Mutating a minibinder against CsgE

The target was the curli production assembly/transport component CsgE from Persicobacter.

Target sequence: MMFLWSVLFPPQETLTGFLVDQTITPPGREFFSQFEKQWVWPKYSEGLTVEVKEKRAMGNSSEIVITVNNEQAGVFMISPRPEVIEAYSTYAVGRVHGFIRNNQDLLKAFDLLGNGIY

Starting binder sequence: DNSDDYELQEKVWDLFDKALSKVNSMSDDPDDDDDEERRRKLFKILTKLIRIFQENGPDVAEEILEILEEFLEII

Co-folded model of the target and the binder:
Amino acid sequence: MMFLWSVLFPPQETLTGFLVDQTITPPGREFFSQFEKQWVWPKYSEGLTVEVKEKRAMGNSSEIVITVNNEQAGVFMISPRPEVIEAYSTYAVGRVHGFIRNNQDLLKAFDLLGNGIY
Amino acid sequence: DNSDDYELQEKVWDLFDKALSKVNSMSDDPDDDDDEERRRKLFKILTKLIRIFQENGPDVAEEILEILEEFLEII
């Protein structure tokens, strides 16, 4: 039974990474929406998982933590204001692209370890 | 050369972080609608600068760096 590796390859889902929304609040969901709208998978990012996580901070602020294969790529403080969310989501796209570009070998190694090589 | 390009780009990203934080901490005095509008416009300017830097990278990094240094001195 070994065929479904179709060998050739499943249709493109595995040629890009996975972008995961783990935000909680309406501002966090809007951050993710803006981030996703602007996101373009860079070269050599196949199989990477980018997670956008949210932790409540003091007051109306939220801490957005973005990881790539469970490695922290950046931390961003947002508030419910639309211009703040747009600016920080735009900034975050650039920072996470840079993180992926600068850490390709490490991220590929963690993919093997974290991808359930049990 | 490539190593200088990466260092310069990282400086630009660090200055964007500082500029965003500084604008984010600006007073939005409820008694002054002009403060709120100014703060909003500054975020829009930074967003556009970030997009320009993302699209052009090393070609505009030095120019963006200078703009951000002046931006941080003015605000």

Every structure and every effect on binding described here was predicted by computer, not measured.

The first trial made three mutations in the binder: Y to G at position 6, E to F at position 10 and I to V at position 50. It came out far behind the starting design in the prediction. E10 had formed a salt bridge with the target's R95, which phenylalanine could not replace, and the binder's D14 lost its bridge to that arginine too. V50 still touched the target's T90 but no longer Y91, while G6 gave up only a faint contact. Losing both charge pairs was a plausible cause, and the starting design remained the current lead.

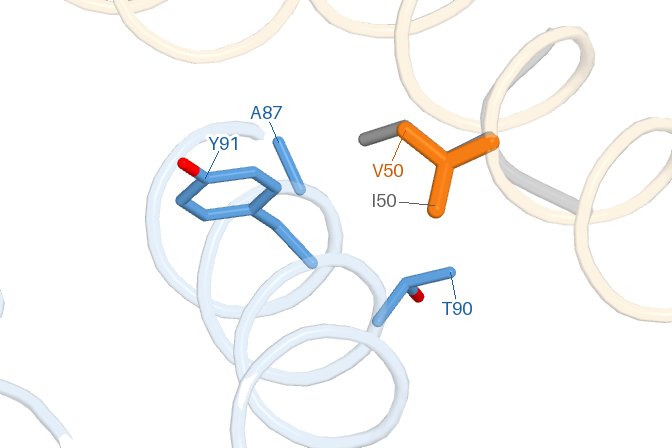
I to V at position 50 beside the target's A87, T90 and Y91, with the old side chain in gray, the new one in orange and target residues in blue. In every panel, a dashed line is a polar contact in that particular model; a bond that most other predictions lack is treated as absent in the text.

Trial 2 changed K to S at position 44 and R to N at position 51, and was predicted to be deleterious. Position 44 had no lasting contact either way. R51, however, had paired with the target's E86 and rested against T90, whereas the short, neutral asparagine only grazed Q38 and T90. The binder's Q54 also lost its hydrogen bond to the T90 backbone. The missing salt bridge seemed the likeliest explanation.

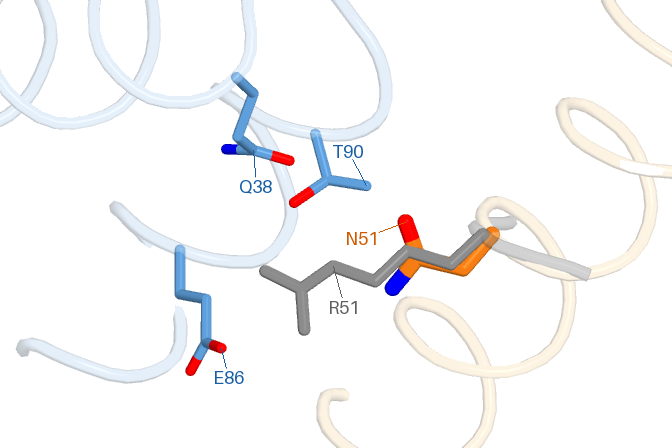
R to N at position 51, with the target's Q38, E86 and T90.

Trial 3 combined F to I at position 16, R to E at position 40 and Q to R at position 54. This variant came out ahead in the prediction. R54 kept glutamine's hydrogen bond to the target's T90 backbone and its contact with G94, then added a hydrogen bond to Q38 and packing against V93. I16 lay against the target's Y91, as phenylalanine had, and E40 stayed against E83 despite their matching charges. Arginine's longer reach may have driven the gain, though it was not tested alone. All three mutations were carried forward in the current lead.

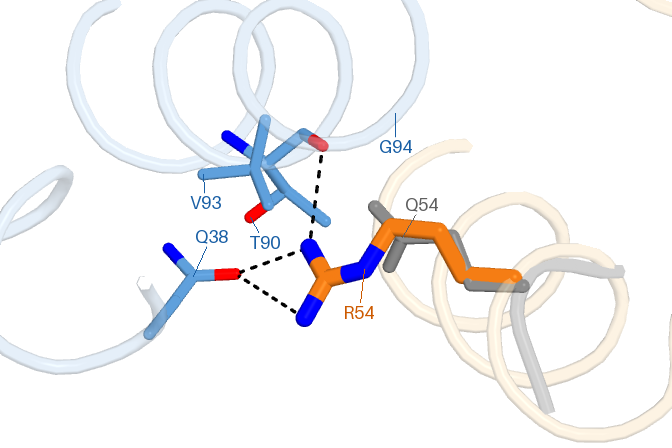
Q to R at position 54, with the target's Q38, T90, V93 and G94.

In trial 4, the mutations were I to K at position 16, D to E at position 28 and R to D at position 39. They were predicted to be strongly deleterious, and the binder could not be placed reliably on the target. In the current lead, I16 touched the target's Y91, D28 paired with R81, and R39 sat near that same arginine. Removing the repulsion at position 39 looked sensible on paper, but any benefit may have been outweighed by putting a charge at hydrophobic position 16.

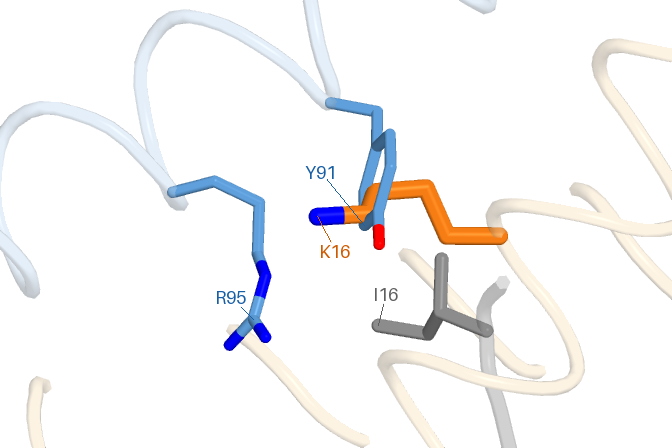
I to K at position 16, laid onto the earlier design's pose, with the target's Y91 and R95.

Next, trial 5 changed E to S at position 10, F to M at position 43 and R to M at position 54. The prediction put it behind the current lead. M43 preserved the contacts with the target's E83, V84 and A87. M54 lay along T90, V93 and G94, but lacked the donors for arginine's two hydrogen bonds. S10 lost the salt bridge to the target's R95, and D28 lost its bridge to R81. With packing largely intact, the polar losses probably mattered most.

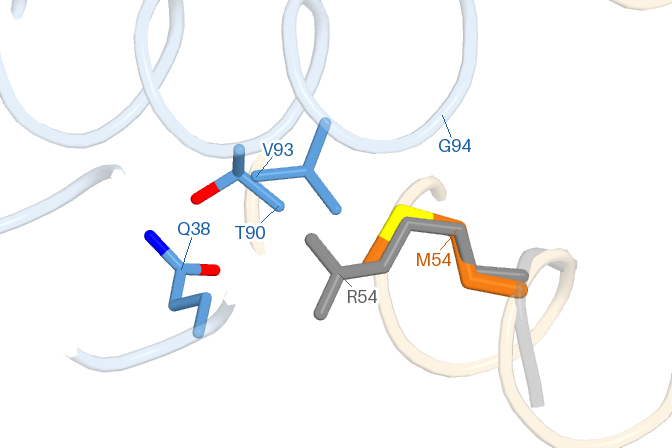
R to M at position 54, with the target's Q38, T90, V93 and G94.

Trial 6 paired D to G at position 14 with R to K at position 54, and came out behind in the prediction. Lysine kept the positive charge and the contacts with the target's V93 and G94, yet made neither hydrogen bond, suggesting that arginine's broad guanidinium group offered more than charge. G14 gave up a slight contact with the target's R95 and may have weakened the first helix. The binder's D28 also lost its bridge to R81, and its R51 lost contact with T90.

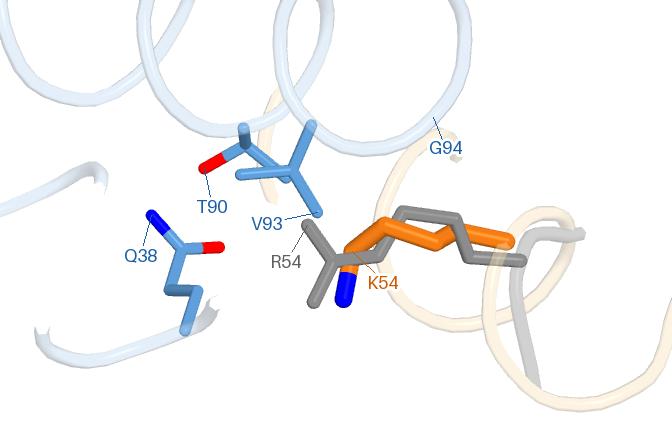
R to K at position 54, with the target's Q38, T90, V93 and G94.

For trial 7, the binder took D to E at position 14 and L to F at position 20. The predicted effect was severely deleterious, with no trustworthy binding arrangement. L20 had nestled against the target's Y88 and Y91, while D14 had only brushed R95. A rigid ring may have fitted poorly against the two tyrosines, although the longer acid could not be ruled out as a cause.

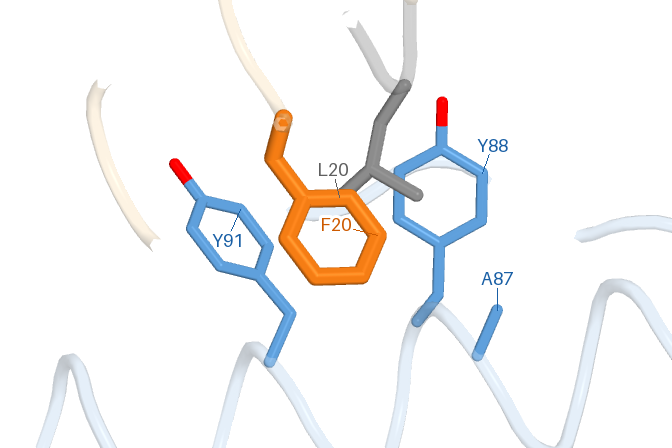
L to F at position 20, with the target's A87, Y88 and Y91.

Trial 8 introduced E to K at position 40 and F to A at position 43, and was predicted to be neutral. K40 still touched the target's E83, now without the repulsion. A43 kept E83 and V84 but lost A87, which the binder's L20 picked up. The binder's N24 gained hydrogen bonds to the target's S79 and M77 backbone, while its E36 lost a salt bridge to R81. Gains and losses apparently balanced, and the current lead stayed as it was.

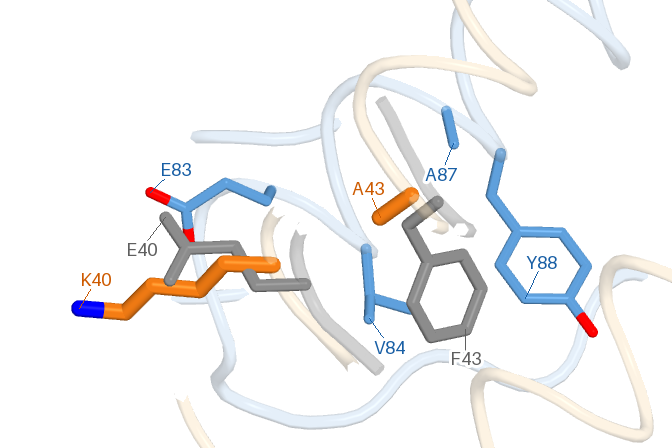
F to A at position 43 and E to K at position 40, with the target's E83, V84, A87 and Y88.

Trial 9 brought W to N at position 13, N to A at position 24 and T to L at position 47. It fell far behind in the prediction. Tryptophan had spread across the target's Y91, G94 and R95, whereas asparagine touched R95 and made a backbone hydrogen bond with Y91. A24 lost a few faint contacts, and L47 met the target's E86 and T90 just as threonine had. The salt bridges from the binder's E10 and D28 also vanished. Removing the broad indole surface was probably costly.

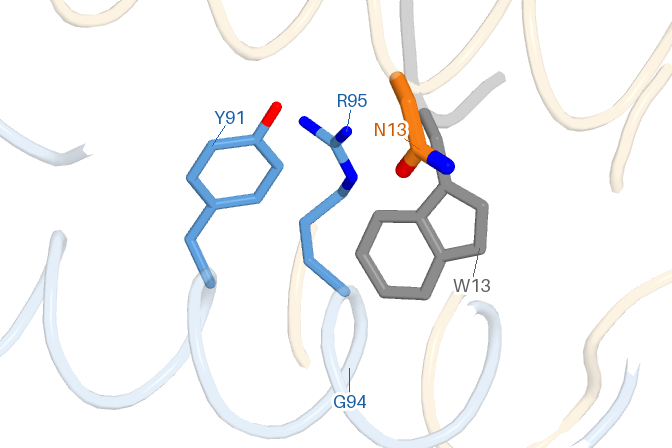
W to N at position 13, with the target's Y91, G94 and R95.

Trial 10 changed L to V at position 20 and D to Q at position 28. The pair was predicted to be highly deleterious, leaving the binder's placement uncertain. Valine is shorter than leucine and less suited to a helix, so it may have failed to fill the space beside the target's Y88 and Y91. Glutamine also removed the charge that had paired with the target's R81, and the two effects could not be separated.

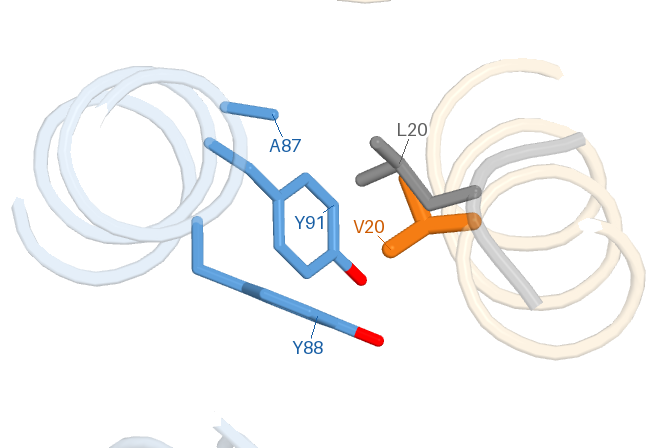
L to V at position 20, with the target's A87, Y88 and Y91.

In trial 11, D to V at position 17 joined L to F at position 20 and R to A at position 54. This design came out well behind in the prediction and had no dependable docked structure. D17 and L20 had both leaned on the target's Y91, and alanine could not supply R54's side-chain hydrogen bonds. Phenylalanine at position 20 had now appeared in two large predicted losses, though never alone.

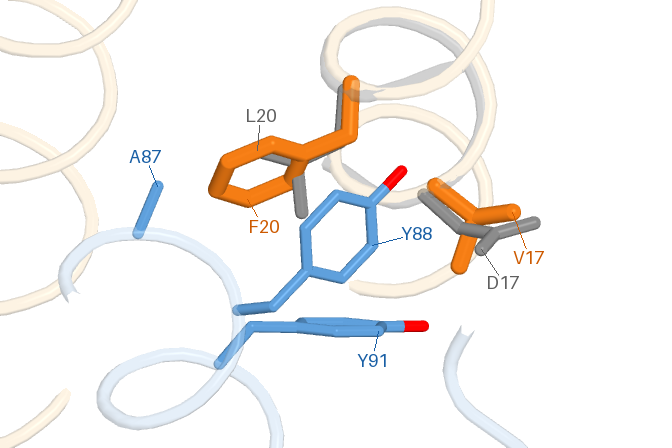
L to F at position 20 and D to V at position 17, laid onto the earlier design's pose, with the target's A87, Y88 and Y91.

Trial 12 changed N to Y at position 24 and I to T at position 50, and was predicted to be beneficial. Asparagine had only skimmed the target's M77, V84 and Y88. Tyrosine settled against M77 and V84 and hydrogen bonded to the I78 backbone, apparently suiting a site with both hydrophobic side chains and an available loop backbone. T50 retained isoleucine's contacts with the target's T90 and Y91, making Y24 the likelier source of the gain. Both mutations entered the current lead.

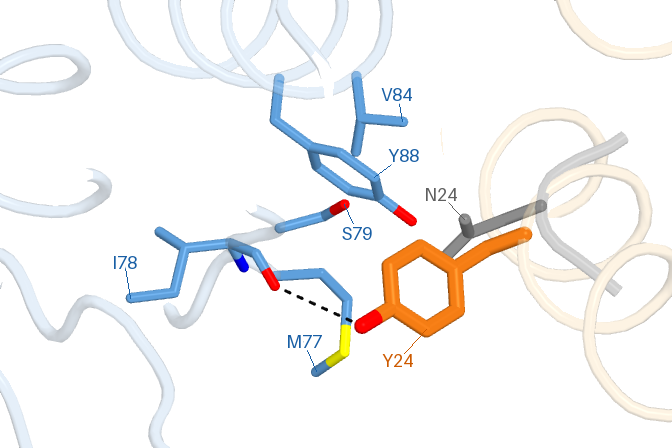
N to Y at position 24, with the target's M77, I78, S79, V84 and Y88.

Trial 13 tested D to L at position 14, Y to R at position 24 and F to H at position 43. The prediction placed it far behind, without a credible binding position. In the current lead, D14 formed a salt bridge with the target's R95, which leucine could not make. Y24 and F43 both touched the target's V84, and more polar replacements may have suited that hydrophobic patch poorly.

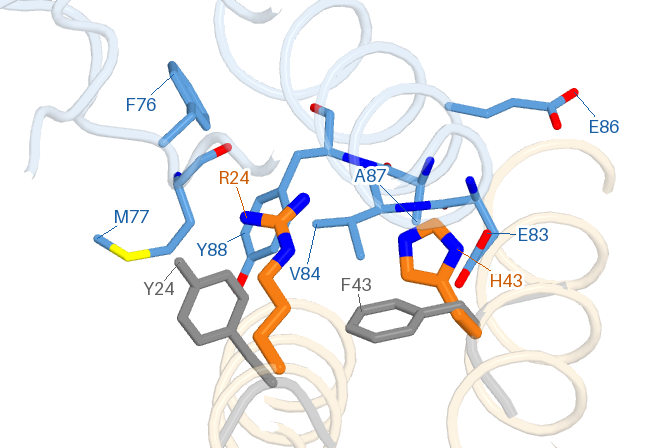
Y to R at position 24 and F to H at position 43, laid onto the earlier design's pose, with target residues including M77, E83, V84 and A87.

Trial 14 made R to K at position 51 and N to Y at position 56, with a neutral predicted effect. K51 preserved the salt bridge to the target's E86 and also touched T90, suggesting that either long, positive side chain could serve here. Position 56 had no persistent contact before or after. Although the binder's Y24 gained contact with the target's Y88, neither mutation was kept.

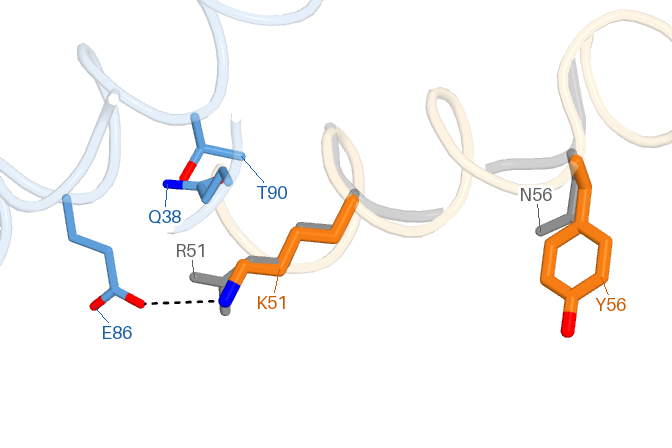
R to K at position 51 and N to Y at position 56, with the target's Q38, E86 and T90.

Trial 15 combined D to E at position 14, L to Y at position 20 and E to R at position 40. It was predicted to be strongly deleterious, and no reliable complex emerged. Arginine removed the like-charge pairing with the target's E83 and had occupied position 40 in the starting design, so it was a less likely culprit. The ring at position 20 may have crowded the target's Y88 and Y91, or the longer E14 may have upset the bridge to R95.

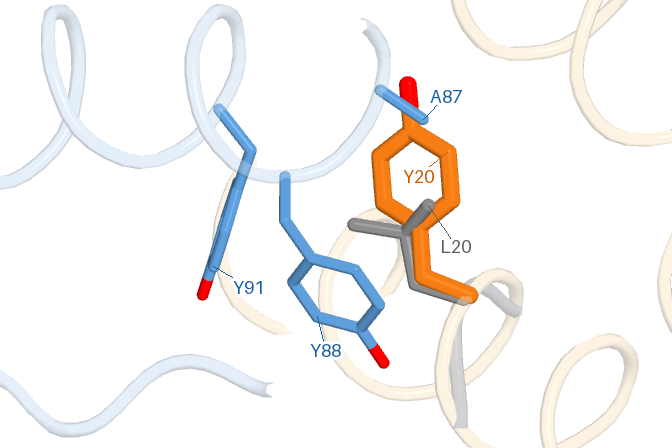
L to Y at position 20, laid onto the earlier design's pose, with the target's A87, Y88 and Y91.

Trial 16 changed D to L at position 17, Y to T at position 24 and T to S at position 47, and came out far behind in the prediction. The binder shifted on the target. L17 met E83 and V84 instead of Y91, T24 lost tyrosine's contacts and merely grazed Y91, and S47 left E86 and T90 for faint contacts with M77 and Y88. The binder's L20 gained the target's A87, but D14 and E36 lost their salt bridges. The smaller side chains may have held the original arrangement less firmly.

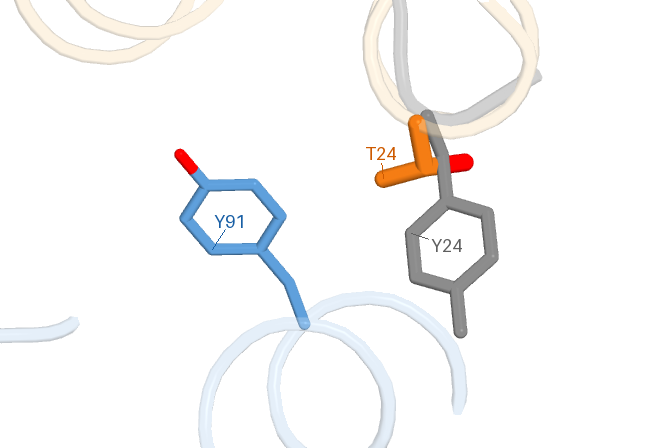
Y to T at position 24, with the old binder laid onto the new pose and the target's Y91 drawn.

The best design was the one from trial 12, carrying I16, Y24, E40, T50 and R54. It came out far ahead of the starting design in the prediction, and its interface was modelled with confidence.

Final binder sequence: DNSDDYELQEKVWDLIDKALSKVYSMSDDPDDDDDEERREKLFKILTKLTRIFRENGPDVAEEILEILEEFLEII

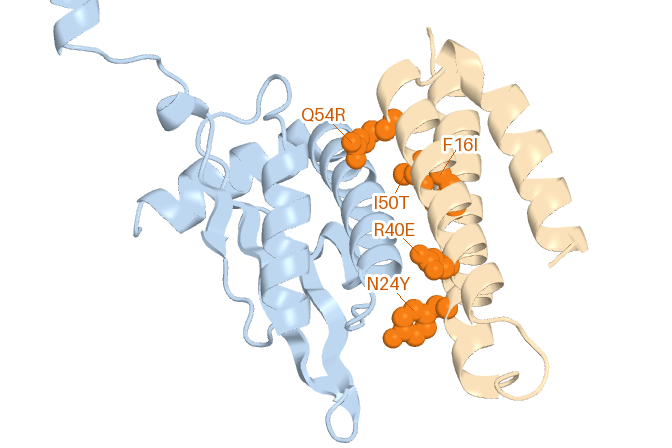
The whole final complex, with the target in pale blue, the binder in pale orange and side chains that differ from the start as orange spheres.

The predictions favored a binder whose two helices covered the target's helical stretch from E83 to R95. The target's Y91 was central, surrounded by the binder's W13, I16, D17, L20 and T50. A broad aromatic side chain suited position 13, a hydrophobic one position 16, and leucine position 20. Tyrosine at position 24 extended the interface to the target's M77 and I78, while T47 covered E86 and T90.

Around that core, the predictions favored acids at binder positions 10 and 14 for the target's R95, an acid such as E36 near R81, and arginine or lysine at position 51 for E86. Position 54 did best with arginine, whose hydrogen bonds lysine and methionine did not reproduce. Positions 40 and 43 allowed some freedom, at least as the lysine and alanine pair.

The changes to avoid, according to the predictions, were aromatic residues or valine at position 20, shrinking W13, replacing Y24 with arginine or threonine, and removing the charges facing the target's R95 and E86. Because every trial combined mutations, these preferences remained inferences from patterns rather than isolated effects.